The target is a zinc finger CGNR domain-containing protein from Actinomycetes.

Target sequence: MDTAEARAIDEALLIDLLNTTPVVDDQPIDLLAGVADGRDWLSARGGTGSVEELRVCRAVRDDLQRVVRGEASPSSLRTYLDGLSRVPVLTDDALDWNLQVAEDRRLAARIVLAWAEIRETIPGALRPCANDECRLFLLDRSRAGTARWCSMATCGNKMKARRHRARAAGD

Starting antibody Fv, heavy (HC) and light (LC) chains each numbered sequentially: VH: QVQLQQSDAELVKPGASVKISCKASGYTIEDFSMHWAKQKPEQGLEWIGYIYLSLGLIKYNEKFKGKATLTADKSSSTAYMQLNSLTSEDSAVYFCKRGYLGHWGQGTTLTVSS VL: DIQMTQSPASLSVSVGETVTITCRASENAVLGIAWYQQKQGKSPQLLVYAASLLADGVPSRFSGSGSGTQYSLKINSLQSEDFGSYYCQHSSWDSSTFGGGTRLEIK

Structure prediction before any mutation:
Amino acid sequence: MDTAEARAIDEALLIDLLNTTPVVDDQPIDLLAGVADGRDWLSARGGTGSVEELRVCRAVRDDLQRVVRGEASPSSLRTYLDGLSRVPVLTDDALDWNLQVAEDRRLAARIVLAWAEIRETIPGALRPCANDECRLFLLDRSRAGTARWCSMATCGNKMKARRHRARAAGD
Amino acid sequence: QVQLQQSDAELVKPGASVKISCKASGYTIEDFSMHWAKQKPEQGLEWIGYIYLSLGLIKYNEKFKGKATLTADKSSSTAYMQLNSLTSEDSAVYFCKRGYLGHWGQGTTLTVSS
Amino acid sequence: DIQMTQSPASLSVSVGETVTITCRASENAVLGIAWYQQKQGKSPQLLVYAASLLADGVPSRFSGSGSGTQYSLKINSLQSEDFGSYYCQHSSWDSSTFGGGTRLEIK
Repeated sequence: MDTAEARAIDEALLIDLLNTTPVVDDQPIDLLAGVADGRDWLSARGGTGSVEELRVCRAVRDDLQRVVRGEASPSSLRTYLDGLSRVPVLTDDALDWNLQVAEDRRLAARIVLAWAEIRETIPGALRPCANDECRLFLLDRSRAGTARWCSMATCGNKMKARRHRARAAGD
Repeated sequence: QVQLQQSDAELVKPGASVKISCKASGYTIEDFSMHWAKQKPEQGLEWIGYIYLSLGLIKYNEKFKGKATLTADKSSSTAYMQLNSLTSEDSAVYFCKRGYLGHWGQGTTLTVSS
Repeated sequence: DIQMTQSPASLSVSVGETVTITCRASENAVLGIAWYQQKQGKSPQLLVYAASLLADGVPSRFSGSGSGTQYSLKINSLQSEDFGSYYCQHSSWDSSTFGGGTRLEIK
């Protein structure tokens, strides 16, 4: 797996984790609330699927959601990098750098590192959906940098329809 | 060991309805999503939707809204898919599947013929 | 929904050859990408998930790769038991789409 593929995977992990608390039919849902399915959710993304990994990933999700919303300092994420190191591994083909961390904390560490890279390289690109009833996030890599909604399918069309109904009702 | 046992093949007339079952064993059915997929002979697979009891979620592929209805019964550990207003386009093998990394049922062949 | 375009639709190859099957997603799909093998008359079996992770019990001659919108399943040193159909799938929490499939036949 090359470096660009690894970065794309970690960015996708970050967005997927941030978006595990959707609002469905006006009810907040936590896709990680069920222990059995939450562990399956992590295993499907290359995690250990342990109960401890689920606990750590819920915690880092909640902290990252607050940080991205501007409700908490980035320093609140430091604990997820505890005990982390990169170890050089020389192979016949290259010098590789292995992330060394407890296996149950590896996903959380990768996700925080991905967030840090996005913050440094494309500041402001990761942000909450502009629909205040939506709990989802978007990563806007577009040149214009003006996307407001997590997706047109989820919130863009919903907000357009809501405004249309309000005008029809005389608002 | 997780097993998903589906109901037997069905031969039905156009306009009828059918209810295909998927009996789960080896785990608690409400703890995972149960997915359904359609496969026509010598063709690809289409995702129909899932039911996830413990989260109170039912999601459908838009193509199958109004065609398929997903339910599940915790006490019998059985998921169901009802297909309505059958036409020949509904003739296919239908599979249930547990979750993301999960096990597949053996498939249920539905034949809609006049 | 993300659309998946799988190619080729069929492929005739000999035992021992290396095979590559591709899927193109209509948008970035990496974590939701899985690959399945289906023998005639059987249920699909998971080979690869999260684009590149091998499912338990799958021989190491199978590998998945890709990112963004381009994904591949590679089979090194094809064995006689590898003939059958292959499907890619993208899944998210609220939708899923399969590729059109690839029938792998003995030459």

Every structure and outcome here is a computed prediction, not a laboratory measurement.

## Mutant 1: LC A50Y

In the starting design, the first baseline, LC Ala50 of CDR-L2 grazes target Ala44. For binding, A50Y is predicted to be strongly detrimental. The antibody docks differently, with the tyrosine against target Ile122 and Arg141. The ring probably finds no room in the original arrangement.

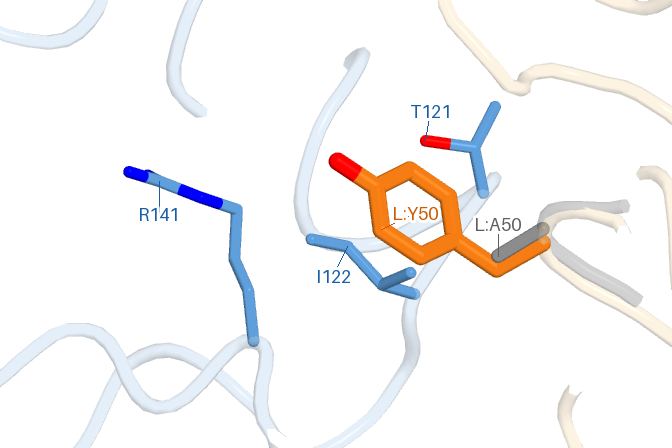
LC A50Y near target Thr121, Ile122 and Arg141, old binder overlaid on the new pose (old side chain gray, new orange, target blue). Each close-up shows one of several predicted models, with close polar atoms joined by dashes; some don't hold up in repeat predictions, and the text doesn't count them.

## Mutant 2: HC F32L/Y52F

HC Phe32 (CDR-H1) rests on target Ala36, Asp37 and Asp40, and HC Tyr52 (CDR-H2) hydrogen-bonds to that Asp37. The model suggests that F32L/Y52F leaves affinity far lower. The pose shifts, both new residues only skim target Arg119 and Glu120, and contacts with target Ala36 and Ala44 disappear. Either swap could be responsible.

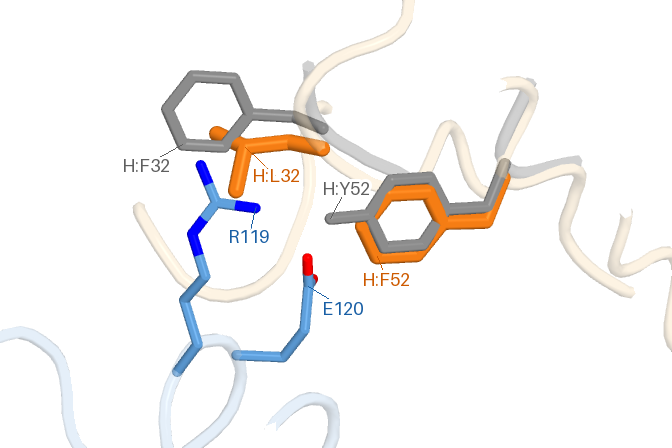
HC F32L/Y52F near target Arg119 and Glu120, old binder overlaid on the new pose.

## Mutant 3: HC L55E/L101N

HC Leu55 (CDR-H2) touches target Leu31, and HC Leu101 (CDR-H3) covers target Ser43 and Ala44. Were the binder to take on L55E/L101N, the expected result would be a large loss of binding. HC Asn101 hydrogen-bonds to target Asp40 and Ser43, while HC Glu55 makes only glancing contact near target Asp30. Charge repulsion or lost nonpolar burial may outweigh the new bonds.

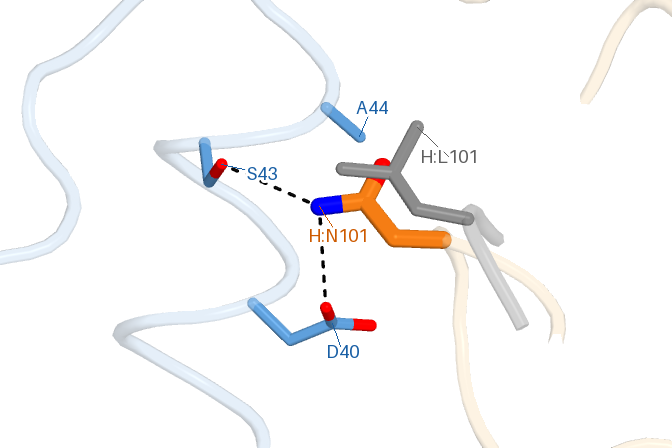
HC L101N with target Asp40, Ser43 and Ala44.

## Mutant 4: HC Y100L/L101F

HC Tyr100, beside Leu101 in CDR-H3, lies against target Trp41 and makes a backbone hydrogen bond to target Asp40. Under Y100L/L101F, the modelled interaction is strongly disfavoured. No reliable pose emerges, hinting that hydrophobicity alone is not enough in this loop.

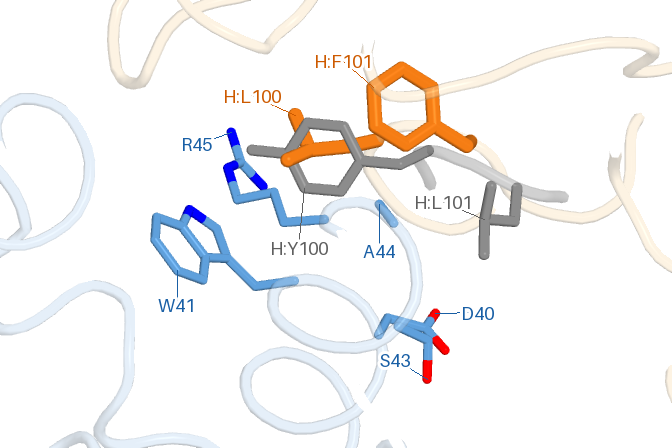
HC Y100L/L101F with target Asp40, Trp41, Ser43, Ala44 and Arg45.

## Mutant 5: HC L101G/LC Y49L

HC Leu101 and the framework residue LC Tyr49 both meet target Ala44. For predicted binding, L101G/Y49L is highly detrimental. The antibody cannot be placed with confidence. Shrinking both side chains plausibly leaves this stretch of helix uncovered.

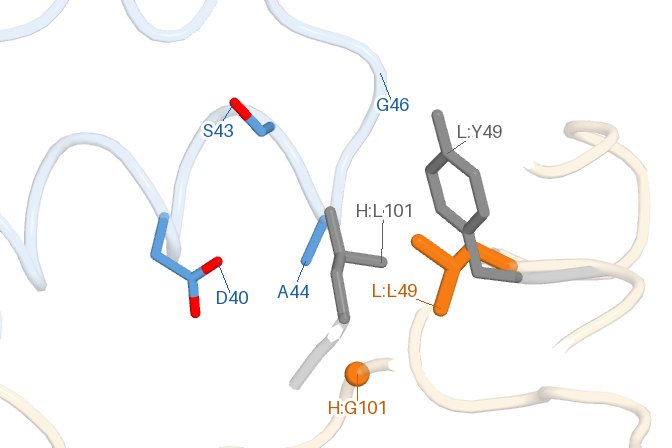
HC L101G/LC Y49L overlaid on the earlier pose, with target Asp40, Ser43, Ala44 and Gly46.

## Mutant 6: LC Y49W

LC Tyr49, which leans on target Ala44, now changes alone. The model suggests that Y49W leaves affinity much lower. The docking becomes uncertain, so aromatic character seems insufficient here. The indole may be too wide.

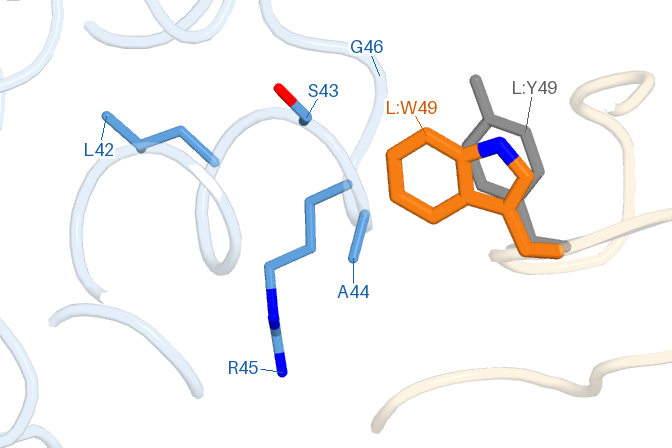
LC Y49W overlaid on the earlier pose, with target Leu42 through Gly46.

## Mutant 7: HC Y100F/LC Y49A

HC Tyr100, against target Trp41, gives up its hydroxyl, and LC Tyr49, against target Ala44, its ring. With Y100F/Y49A, the predicted result is a steep loss of binding. No dependable pose remains, and the two effects cannot be separated.

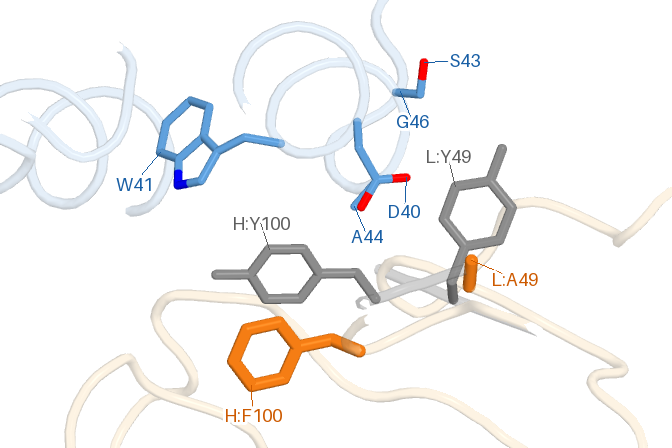
HC Y100F/LC Y49A overlaid on the earlier pose, with target Asp40, Trp41, Ser43, Ala44 and Gly46.

## Mutant 8: LC Y49E

An acid replaces the LC Tyr49 ring beside target Ala44. Under Y49E, interaction is predicted to be heavily disfavoured. The placement is again unresolved. With leucine, tryptophan, alanine and glutamate all appearing in poorer mutants, the site seems to suit tyrosine's particular shape.

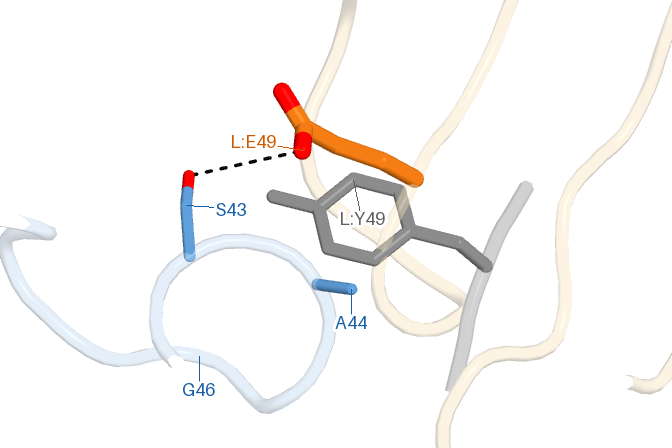
LC Y49E with target Ser43, Ala44 and Gly46.

## Mutant 9: HC Y52F/LC L31I

HC Tyr52 bonds to target Asp37, and LC Leu31 (CDR-L1) nestles against target Ala12 and Leu13. For computed binding, Y52F/L31I is very detrimental. The pose moves: HC Phe52 still touches target Asp37 without the bond, and LC Ile31 merely brushes target Arg45. Isoleucine's branching may fit poorly, though neither swap is isolated.

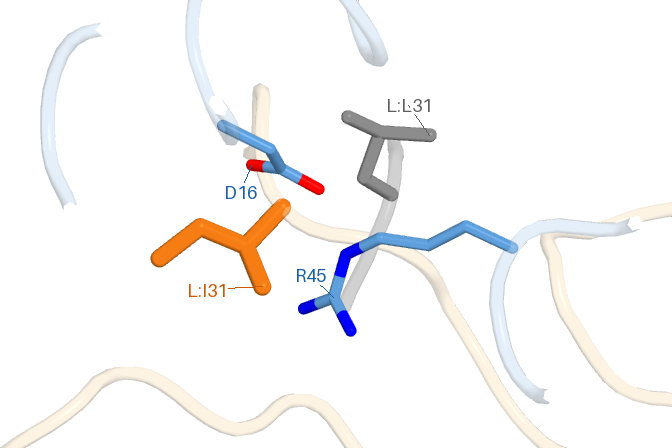
LC L31I near target Asp16 and Arg45, old binder overlaid on the new pose.

## Mutant 10: HC L55Y

HC Leu55 sits against Leu31 in a target loop. The model suggests that L55Y leaves affinity lower than before. The tyrosine hydrogen-bonds to the backbone of target Asp30 and Gly34. These contacts do not explain the decline, although bonds at an exposed edge often gain little over those to water.

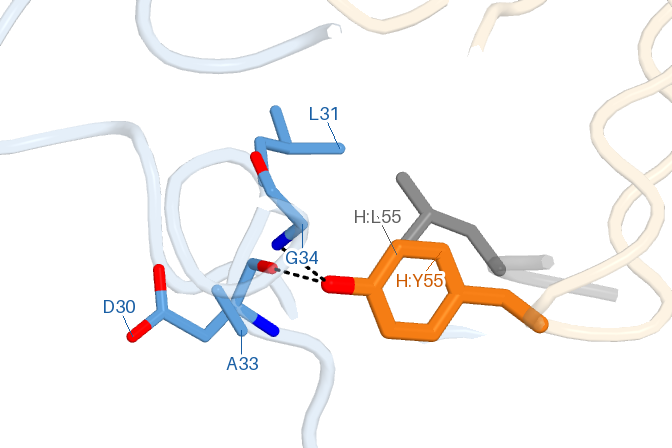
HC L55Y with target Asp30, Leu31, Ala33 and Gly34.

## Mutant 11: HC F32G/LC A50T

HC Phe32 spans target Ala36, Asp37 and Asp40, while LC Ala50 hardly reaches target Ala44. Were the binder to adopt F32G/A50T, a loss of binding would be expected. LC Thr50 bonds to the backbone of target Ala44, and HC Asp31 and Ser33 replace HC Tyr52 in bonding to target Asp37. HC Gly32 offers almost no surface, which may cost more than these bonds return.

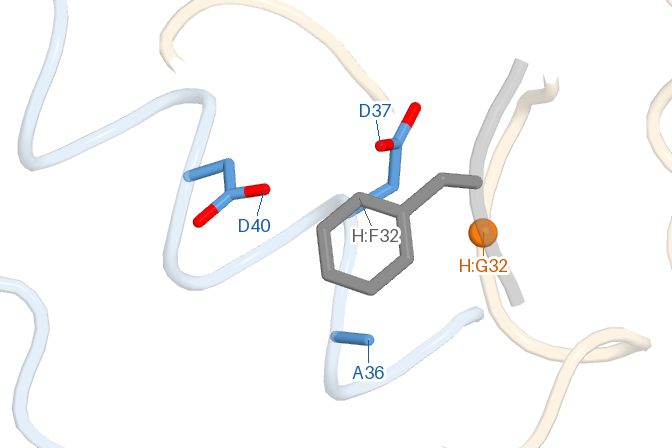
HC F32G with target Ala36, Asp37 and Asp40.

## Mutant 12: LC L31D

LC Leu31 contacts target Ala12 and Leu13. Under L31D, the modelled interaction is sharply disfavoured. No trustworthy pose is found. A carboxylate likely suits neither this nonpolar patch nor nearby target Asp16.

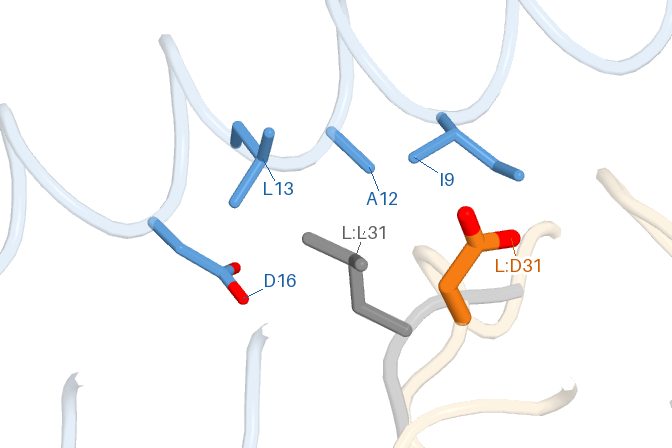
LC L31D overlaid on the earlier pose, with target Ile9, Ala12, Leu13 and Asp16.

## Mutant 13: HC S33D

HC Ser33 (CDR-H1) lightly touches target Asp37. For binding, S33D is predicted to be severely detrimental. The complex has no settled arrangement, plausibly because the two carboxylates would repel each other.

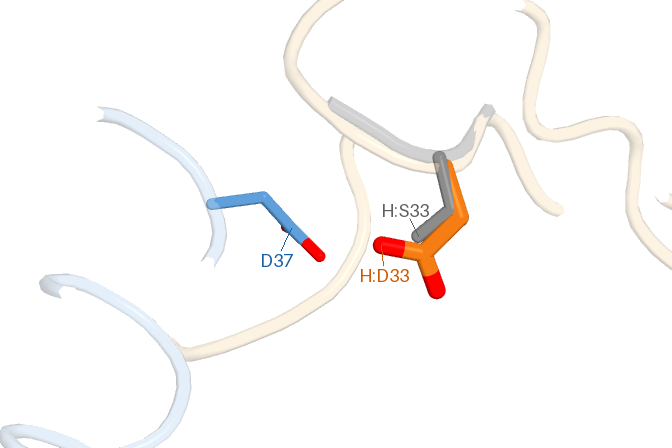
HC S33D overlaid on the earlier pose, with target Asp37.

## Mutant 14: HC Y100N

HC Tyr100 meets target Asp40 and Trp41. The model suggests that Y100N leaves affinity far below the baseline. The docking is undetermined. Asparagine could keep a backbone bond, so the missing ring surface is the likelier cause.

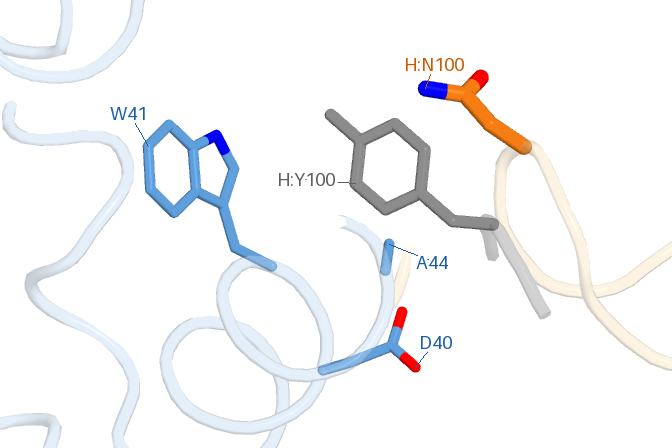
HC Y100N overlaid on the earlier pose, with target Asp40, Trp41 and Ala44.

## Mutant 15: HC Y52V

HC Tyr52 presses on target Asp37 and hydrogen-bonds to it. With Y52V, the predicted result is an improvement in binding. Valine scarcely reaches that aspartate, and HC Leu55 leaves target Leu31. However, HC Asp31 gains a backbone-to-backbone bond with target Asp37, and HC Tyr100 settles against target Asp40. Removing the ring, which phenylalanine retains, may let the neighbouring loops seat better. This becomes the baseline.

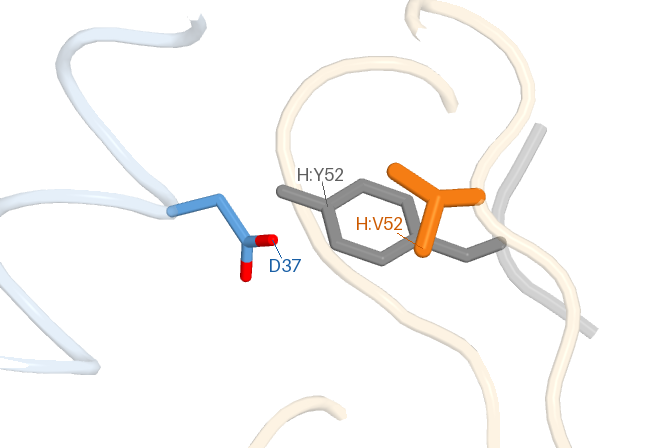
HC Y52V with target Asp37.

## Mutant 16: HC Y100W/LC V30G

HC Tyr100 now touches target Asp40, Trp41 and Ala44, and LC Val30 (CDR-L1) touches target Ile9. Under Y100W/V30G, interaction is predicted to be favoured. HC Trp100 stays against target Asp40 and Trp41 and adds a hydrogen bond to target Asp37. LC Gly30 makes little contact, but LC Leu31 and Ser67 take over target Ile9, and LC Asn28 bonds to the backbone of target Ala8. The indole's donor group and a more flexible CDR-L1 may each help. Both swaps join the baseline.

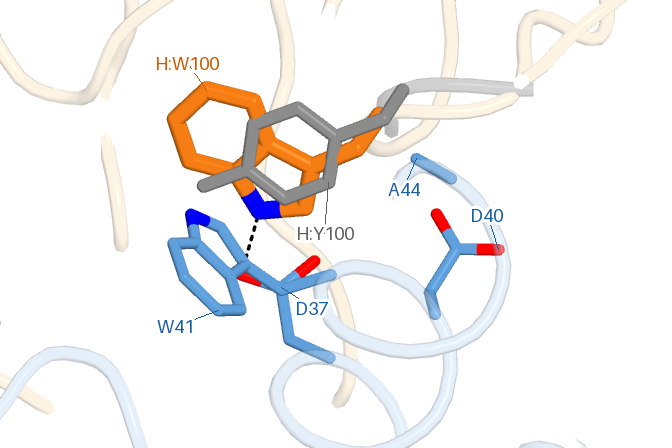
HC Y100W with target Asp37, Asp40, Trp41 and Ala44.

## Mutant 17: LC G32A/L53K

LC Gly32 (CDR-L1) has no lasting target contact, and LC Leu53 (CDR-L2) grazes target Gly46. For predicted binding, G32A/L53K is beneficial. LC Ala32 meets target Arg45 as LC Ala50 leaves it, and LC Trp93 gains target Leu136. LC Lys53 hydrogen-bonds to the backbone of target Gly46 and Gly47, where carbonyls just past a helix end should suit an amine. The credit cannot be divided, and both swaps are kept.

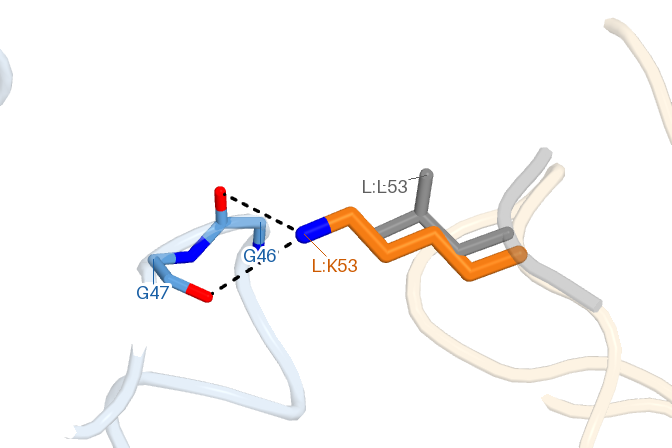
LC L53K with target Gly46 and Gly47.

## What the predictions favour

Mutant 17 is the best design, carrying HC Y52V/Y100W and LC V30G/G32A/L53K. Its interface is confidently modelled, and its predicted binding is far better than at the start.

Final sequence: VH: QVQLQQSDAELVKPGASVKISCKASGYTIEDFSMHWAKQKPEQGLEWIGYIVLSLGLIKYNEKFKGKATLTADKSSSTAYMQLNSLTSEDSAVYFCKRGWLGHWGQGTTLTVSS VL: DIQMTQSPASLSVSVGETVTITCRASENAGLAIAWYQQKQGKSPQLLVYAASKLADGVPSRFSGSGSGTQYSLKINSLQSEDFGSYYCQHSSWDSSTFGGGTRLEIK

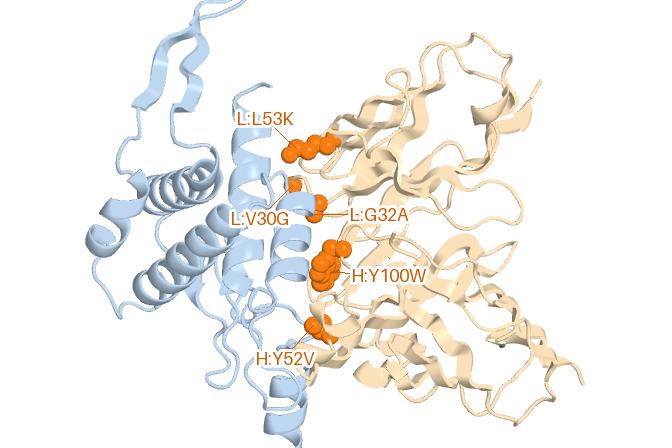
The final complex, with the target pale blue, the binder pale orange and side chains that differ from the start as orange spheres.

The predictions centre on the target helix from Ala36 to Arg45. They favour covering it with aromatics at HC 32 and HC 100, leucine at HC 101 and tyrosine at LC 49. Target Asp37 is well served by neutral hydrogen-bond partners, namely HC Ser33, HC Trp100 and the HC Asp31 backbone, with compact valine nearby at HC 52.

Around this core, the favoured design sets LC Leu31 against target Ile9 and Arg45, with small residues on either side, and offers LC Lys53 to the backbone of target Gly46 and Gly47. HC Leu57 and LC Trp93 provide nonpolar cover for the loop around target Val24. Support for the residues at HC 32, 100 and 101 and LC 30, 32 and 53 comes mostly or wholly from paired swaps.

The predictions disfavour new acids facing this acidic surface, bulky rings at LC 50 or HC 55, replacing LC Tyr49, and shrinking HC 100. Extra hydrogen bonds are not enough in themselves, especially when close nonpolar contact is given up for them.